Side-chain changes in a minibinder against a GNAT acetyltransferase

The target is an acetyltransferase (GNAT) family protein from Roseobacteraceae.

Target sequence: MSLSIRPISTEAALDLRHAVLWPDHPRDFSRVDQDDSATHFGAFQGDDLVCVVSLFNTPQGVQLRKFATLPQWQGQGIGSRMLRHVLYQFSDAPRIFLDARSEASGLYQRFGFRIYEDGVIKNGRPYCRMERLNQSVS

Starting binder sequence: RPPADIDDAEFERLMRRLRARMARDPGFARRFYREFEAAVERIAEYLEAYSPEEDYRDLLKNFAWYFLN

Co-folded model of the target and the binder:
């Protein structure tokens, strides 16, 4: 497998988000306000972008958002490889946090995230709020 | 294209325009609610991680801009 993971531009991230979320609607539906100041990563199978994620600096820490894999590439461990890459690149961050669908929380727990708020409901769907702290608390 | 990085005052002006249009045009309002809710469902279905508060705000801004223009 020739998977490579590297930083990408806002425009490349938008292309993948658009392809995943609403290919029949305007591309800018995928744009978020702080995209140009965020860090974006792409996973490439050969020359093909197949997975993206974005990291935003906030007062509460580094927030992981817009984590998406093309449907035909899901279930092949690409998400795990992306997450490992991100955590290595952000090893200095005191706190990385995210909201995840409850069924996806196991992935993040395996990478040292823990749930700090459970049972959150948004638009009828349950979510976990999760964080990974860079320091030992012993 | 929708403006990026709008501040809270700009966002509230856009929301006032949206609410005014919805109040005078019930057909517009029904169409907006239906399409926005479908888009919210797509975000929740296809993203492994996202921020409901920020991502829905961004989506609302973009939808309001496109529907009003």

All structures and outcomes here are computed predictions, and none has been measured.

1. Problem: The starting binder is the first parent, the best design so far, and its pose is too uncertain to assign contacts. What follows from changing L to P at position 47 and Y to H at position 50, both in a binder loop? Solution: The variant scores below the parent and is dropped. Its placement is also uncertain, so contacts cannot explain the result.

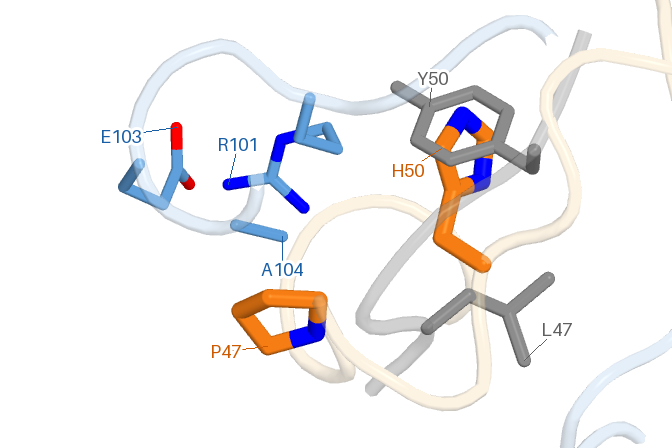
L to P at 47 and Y to H at 50 near target R101, E103 and A104, with the old binder overlaid on the new pose (old side chains gray, new orange, target blue). Only one of the repeated predictions is pictured each time, with dashes for its possible hydrogen bonds; the discussion ignores those that don't recur across predictions.

2. Problem: Binder helix 3 has no dependable contacts. What if it takes E to K at position 53 and D to H at position 58? Solution: The pair is computed to be unfavorable, and the parent stays. Losing negative charge may matter, but there is no reliable pose to support that idea.

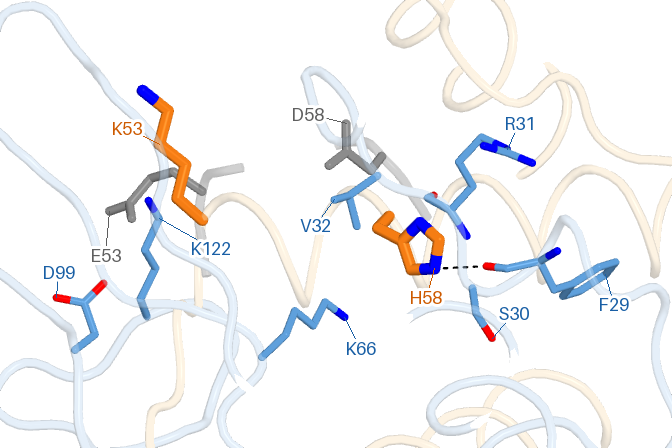
E to K at 53 and D to H at 58, with target residues including F29, R31, K66 and D99.

3. Problem: With the binder's partners still undefined, how do I to Q at position 6, in the N-terminal loop, and R to P at position 42, in helix 2, fare? Solution: They are predicted to be damaging and are discarded. Proline tends to disrupt helices, though the pose remains unsettled and neither change is tested alone.

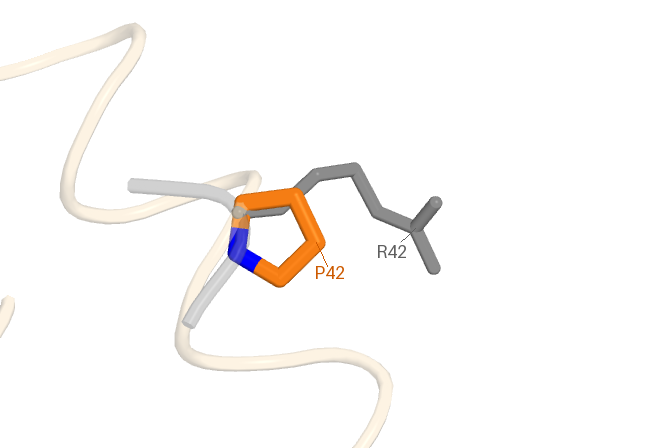
R to P at 42, with the old binder overlaid on the new pose and no target residue near enough to draw.

4. Problem: Neither binder R1, at the chain's tip, nor E45, in helix 2, has an assignable partner. What comes of R to K at position 1 and E to L at position 45? Solution: The variant scores about level with the parent, which is retained. The binder still cannot be placed reliably.

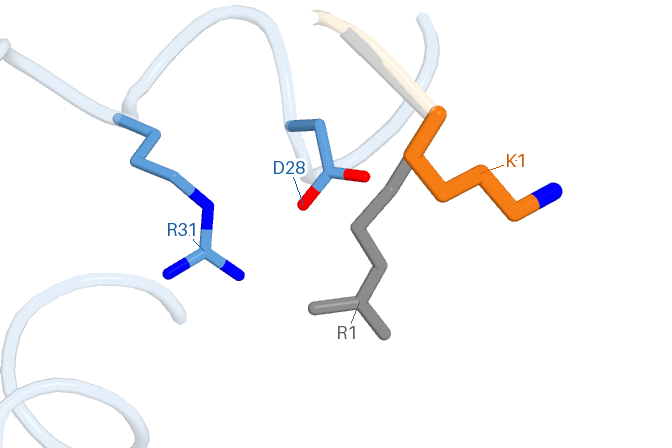
R to K at 1, near target D28 and R31.

5. Problem: In the same unplaced binder, what do D to K at loop position 5 and I to L at position 43, in helix 2, do? Solution: Both together are predicted to be tolerated, without gain, so the parent stands. Its position on the target remains unclear.

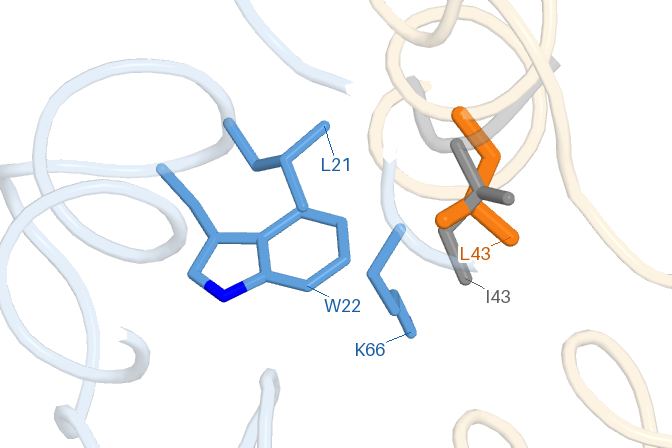
I to L at 43, near target L21, W22 and K66.

6. Problem: Binder N62, in helix 3, likewise has no established contact. What is the effect of N to H at position 62? Solution: The modelled interaction gets stronger, and this variant becomes the parent. A credible pose appears, with H62 against target F29. The histidine ring probably offers that aromatic side chain a better surface than the small amide does.

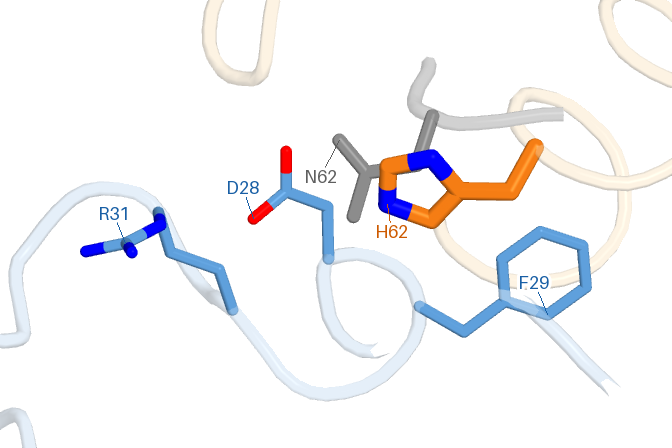
N to H at 62, near target D28, F29 and R31.

7. Problem: In binder helix 2, V40 rests against target R125, and Y46 against target V20. What about V to E at position 40 with Y to L at position 46? Solution: The pair is expected to enhance affinity and is carried forward. E40 hydrogen-bonds to target N123, while L46 meets target V20 and L21, an aliphatic patch that plausibly suits leucine. Elsewhere, binder I43, Y50 and S51 gain contacts with target L21, Y127 and D99, respectively, as binder R42 and A49 lose some. Neither change can take sole credit.

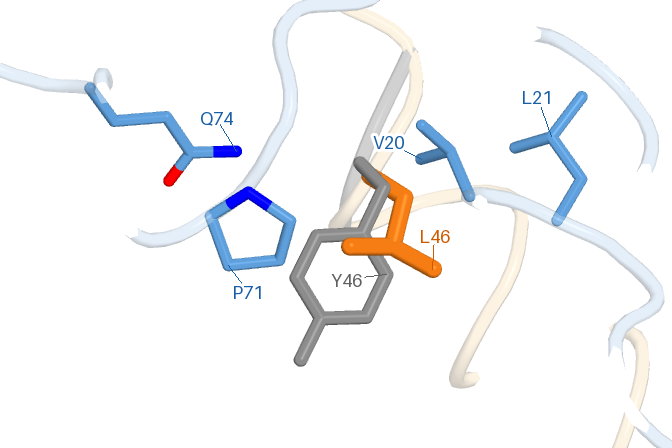
Y to L at 46, near target V20, L21, P71 and Q74.

8. Problem: Binder L46 touches target V20 and L21, and binder E53, in helix 3, forms a salt bridge with target R129. What happens with L to Y at position 46 and E to R at position 53? Solution: The variant scores far below the parent and is dropped. It no longer has a dependable pose. Since tyrosine at 46 is compatible with a pose in step 6, repulsion between the new arginine and target R129 is the likelier cause.

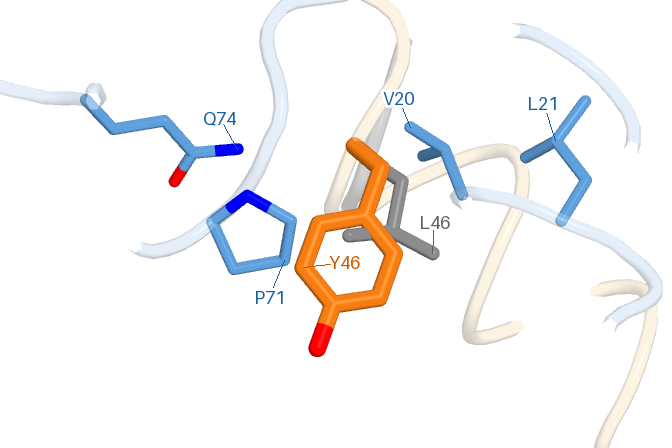
L to Y at 46, near target V20, L21, P71 and Q74.

9. Problem: Binder loop residue D5 lies against the similarly charged target D33. How does D to R at position 5 fare? Solution: The modelled interaction gets weaker, so the parent stays. R5 still touches D33 and adds a salt bridge to target D36, so local contacts do not explain the decline. Distant shifts may contribute, as binder I43 leaves target L21 and binder S51 leaves target D99, although other contacts form.

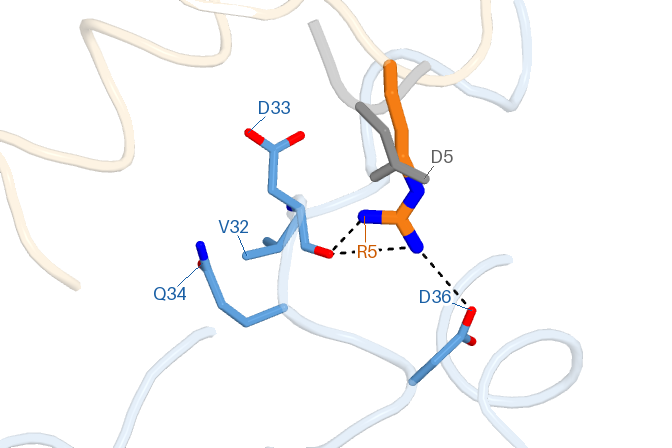
D to R at 5 near target V32, D33, Q34 and D36, with the old binder overlaid on the new pose.

10. Problem: Binder L47, in the loop between helices 2 and 3, contacts target L21 and K66. What does L to D at position 47 do? Solution: This change is computed to be favorable and is kept. D47 stays against K66 and hydrogen-bonds to the backbone of target F67. A backbone amide beside a lysine probably suits a small carboxylate better than a hydrocarbon. Binder R42 also picks up target V20 and P23, while a few other contacts lapse.

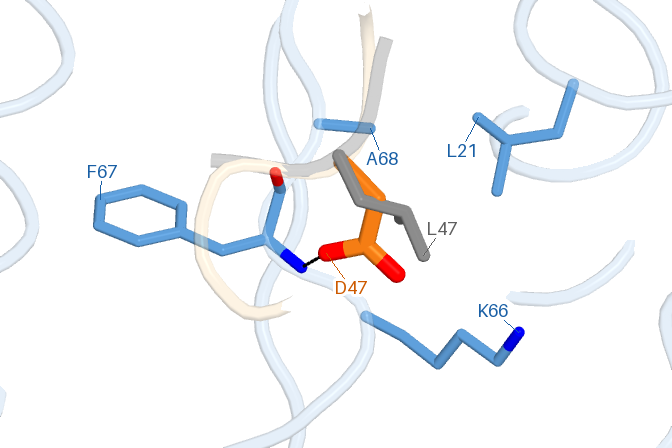
L to D at 47, near target L21, K66, F67 and A68.

11. Problem: Binder D5 sits beside target D33, and binder D47 engages target K66 and F67. What follows from D to K at position 5 and D to I at position 47? Solution: The pair is expected to reduce affinity sharply and is discarded. The pose becomes unreliable. Isoleucine cannot make aspartate's side-chain hydrogen bond, and step 9 suggests that positive charge at 5 may add to the cost.

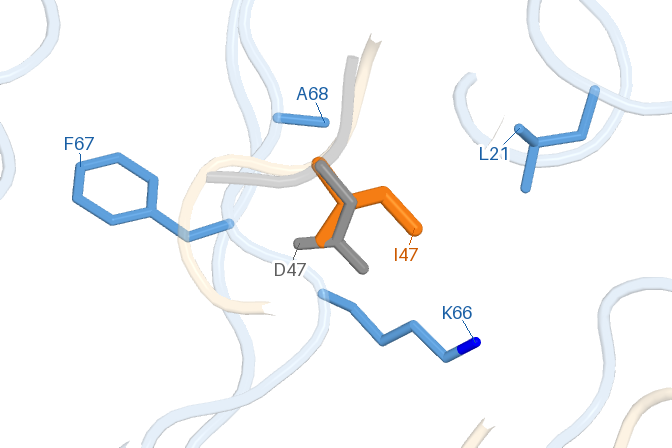
D to I at 47, near target L21, K66, F67 and A68.

12. Problem: In the binder's N-terminal loop, P2 touches target F29 and D5 touches target D33. What comes of P to N at position 2 and D to A at position 5? Solution: The variant scores above the parent and replaces it. N2 lies against target R31, A5 remains on D33, and binder H62 gains a hydrogen bond to the R31 backbone. Relief of charge repulsion and a more flexible loop are both plausible reasons, and this step cannot separate them.

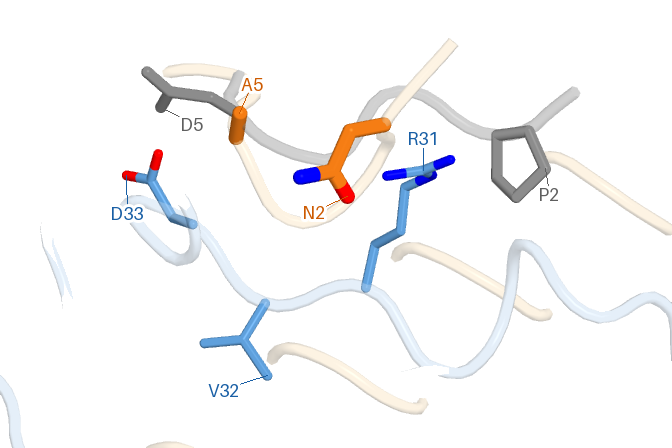
P to N at 2 and D to A at 5 near target R31, V32 and D33, with the old binder overlaid on the new pose.

13. Problem: Binder E45, in helix 2, pairs with target R125, lies near target E103 and hydrogen-bonds through its backbone to target R101. Binder loop residue A49 touches target L64. What about E to R at position 45 and A to T at position 49? Solution: Predicted affinity is essentially unchanged, and the parent is retained. R45 only grazes R101, whereas T49 hydrogen-bonds to the backbone of target K66 and F67 and reaches target L98. Those gains may offset the salt bridges lost by binder positions 45 and 48.

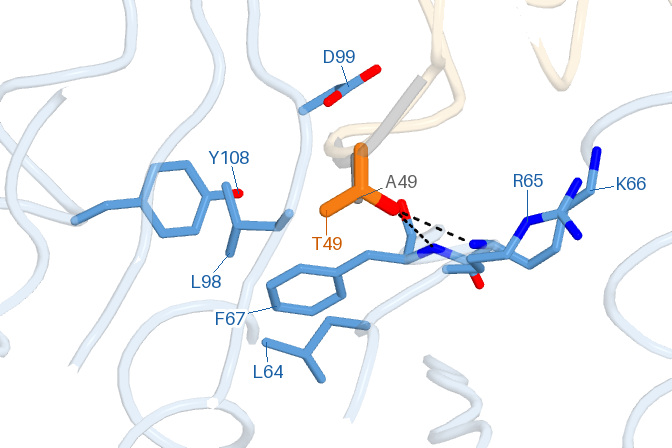
A to T at 49, with target residues including L64, K66, F67 and L98.

14. Problem: Binder loop residue N2 rests on target R31. What is the effect of N to W at position 2? Solution: The change is predicted to be damaging and is not kept. W2 settles on target D28 and F29 instead, and binder H62 loses its hydrogen bond to the R31 backbone. The bulky ring may disturb the way H62 sits there.

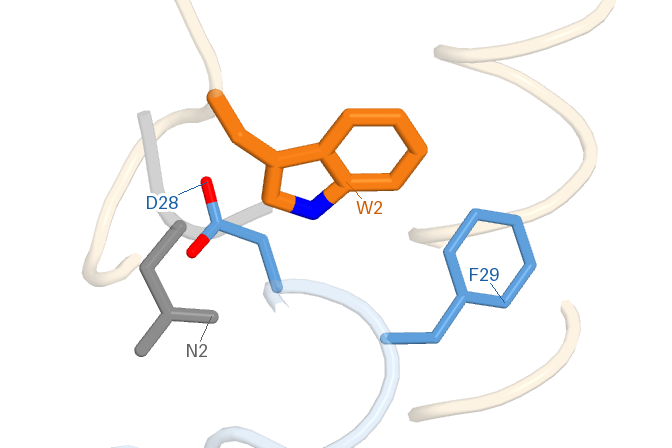
N to W at 2 near target D28 and F29, with the old binder overlaid on the new pose.

15. Problem: Binder F63, in helix 3, spans target W22, H25 and F29. How does F to L at position 63 fare? Solution: It is expected to reduce affinity, so phenylalanine stays. L63 reaches W22 and H25 but misses F29, and binder H62 again loses its bond to target R31. Leucine seems too small to cover this cluster of rings.

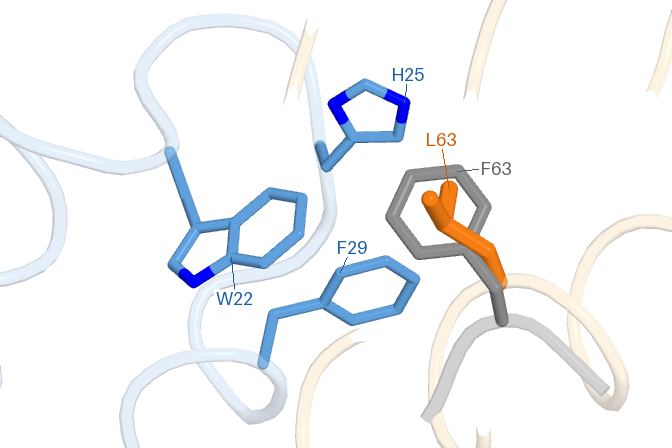
F to L at 63, near target W22, H25 and F29.

16. Problem: Binder L59 touches target W22, one helical turn from where binder F63 meets target W22, H25 and F29. What if L to Y at position 59 accompanies F to L at position 63? Solution: The modelled interaction gets much weaker, and the pair is dropped. Y59 still touches W22, but L63 now reaches only F29. The loss exceeds that in step 15, suggesting that tyrosine fits poorly here, at least alongside L63.

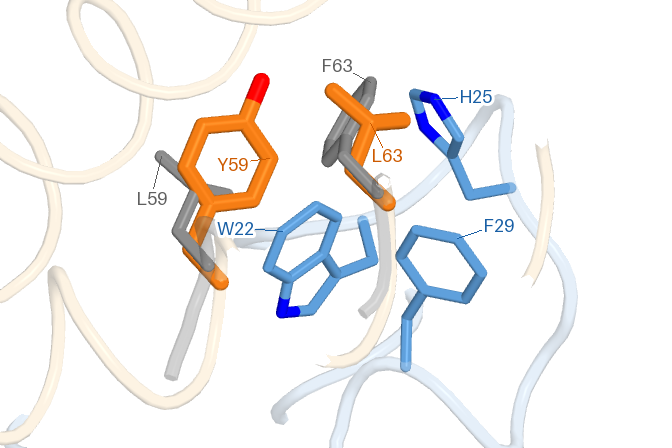
L to Y at 59 and F to L at 63, near target W22, H25 and F29.

17. Problem: Binder R1, at the chain's tip, only brushes target D28. What does R to H at position 1 do? Solution: The change is computed to be neutral, and the parent stands. H1 makes only glancing contact with target D28 and R31, so this position probably contributes little.

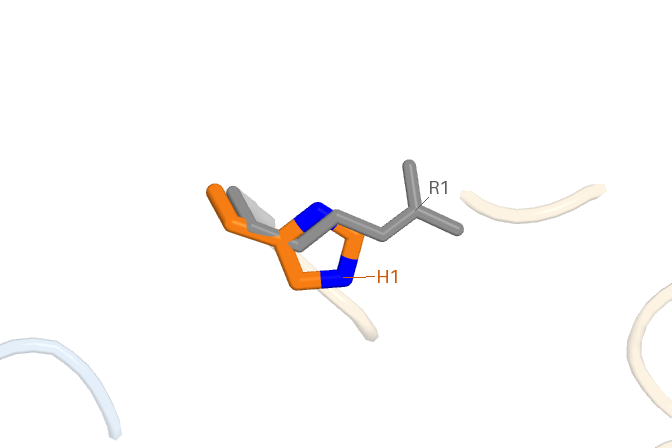
R to H at 1, with no target residue near enough to draw.

The best design overall is the parent from step 12, which scores far above the start and has a confidently predicted interface. It carries P to N at position 2, D to A at 5, V to E at 40, Y to L at 46, L to D at 47 and N to H at 62.

Final binder sequence: RNPAAIDDAEFERLMRRLRARMARDPGFARRFYREFEAAEERIAELDEAYSPEEDYRDLLKHFAWYFLN

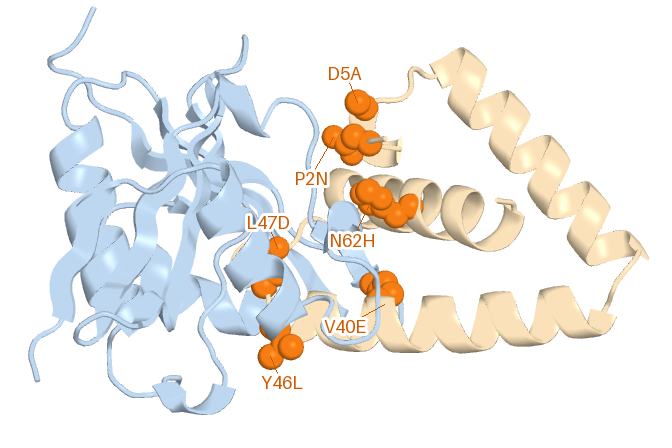
The final complex, with the target pale blue, the binder pale orange and side chains that differ from the start as orange spheres.

Against this target, the predictions favor rings facing the aromatic patch of W22, H25 and F29: histidine at binder position 62 and phenylalanine at 63, with leucine beside them at 59. They also favor aspartate at binder position 47, next to target K66 and the F67 backbone. The preferences at 47, 62 and 63 are the best supported, since each is tested by a single change.

Paired changes point to glutamate at binder position 40 for target N123, leucine at 46 for target V20 and an acid at 53 for target R129. They also point to compact, uncharged residues at binder positions 2 and 5, along target R31 to D33. In the final model, binder E48 forms a salt bridge with target R101, binder D55 with target R65 and K66, and binder D58 with R65, though none is tested alone.

The predictions argue against positive charge at binder positions 5 and 53, a hydrophobic side chain at 47, tryptophan at 2, and leucine at 63, especially with tyrosine at 59.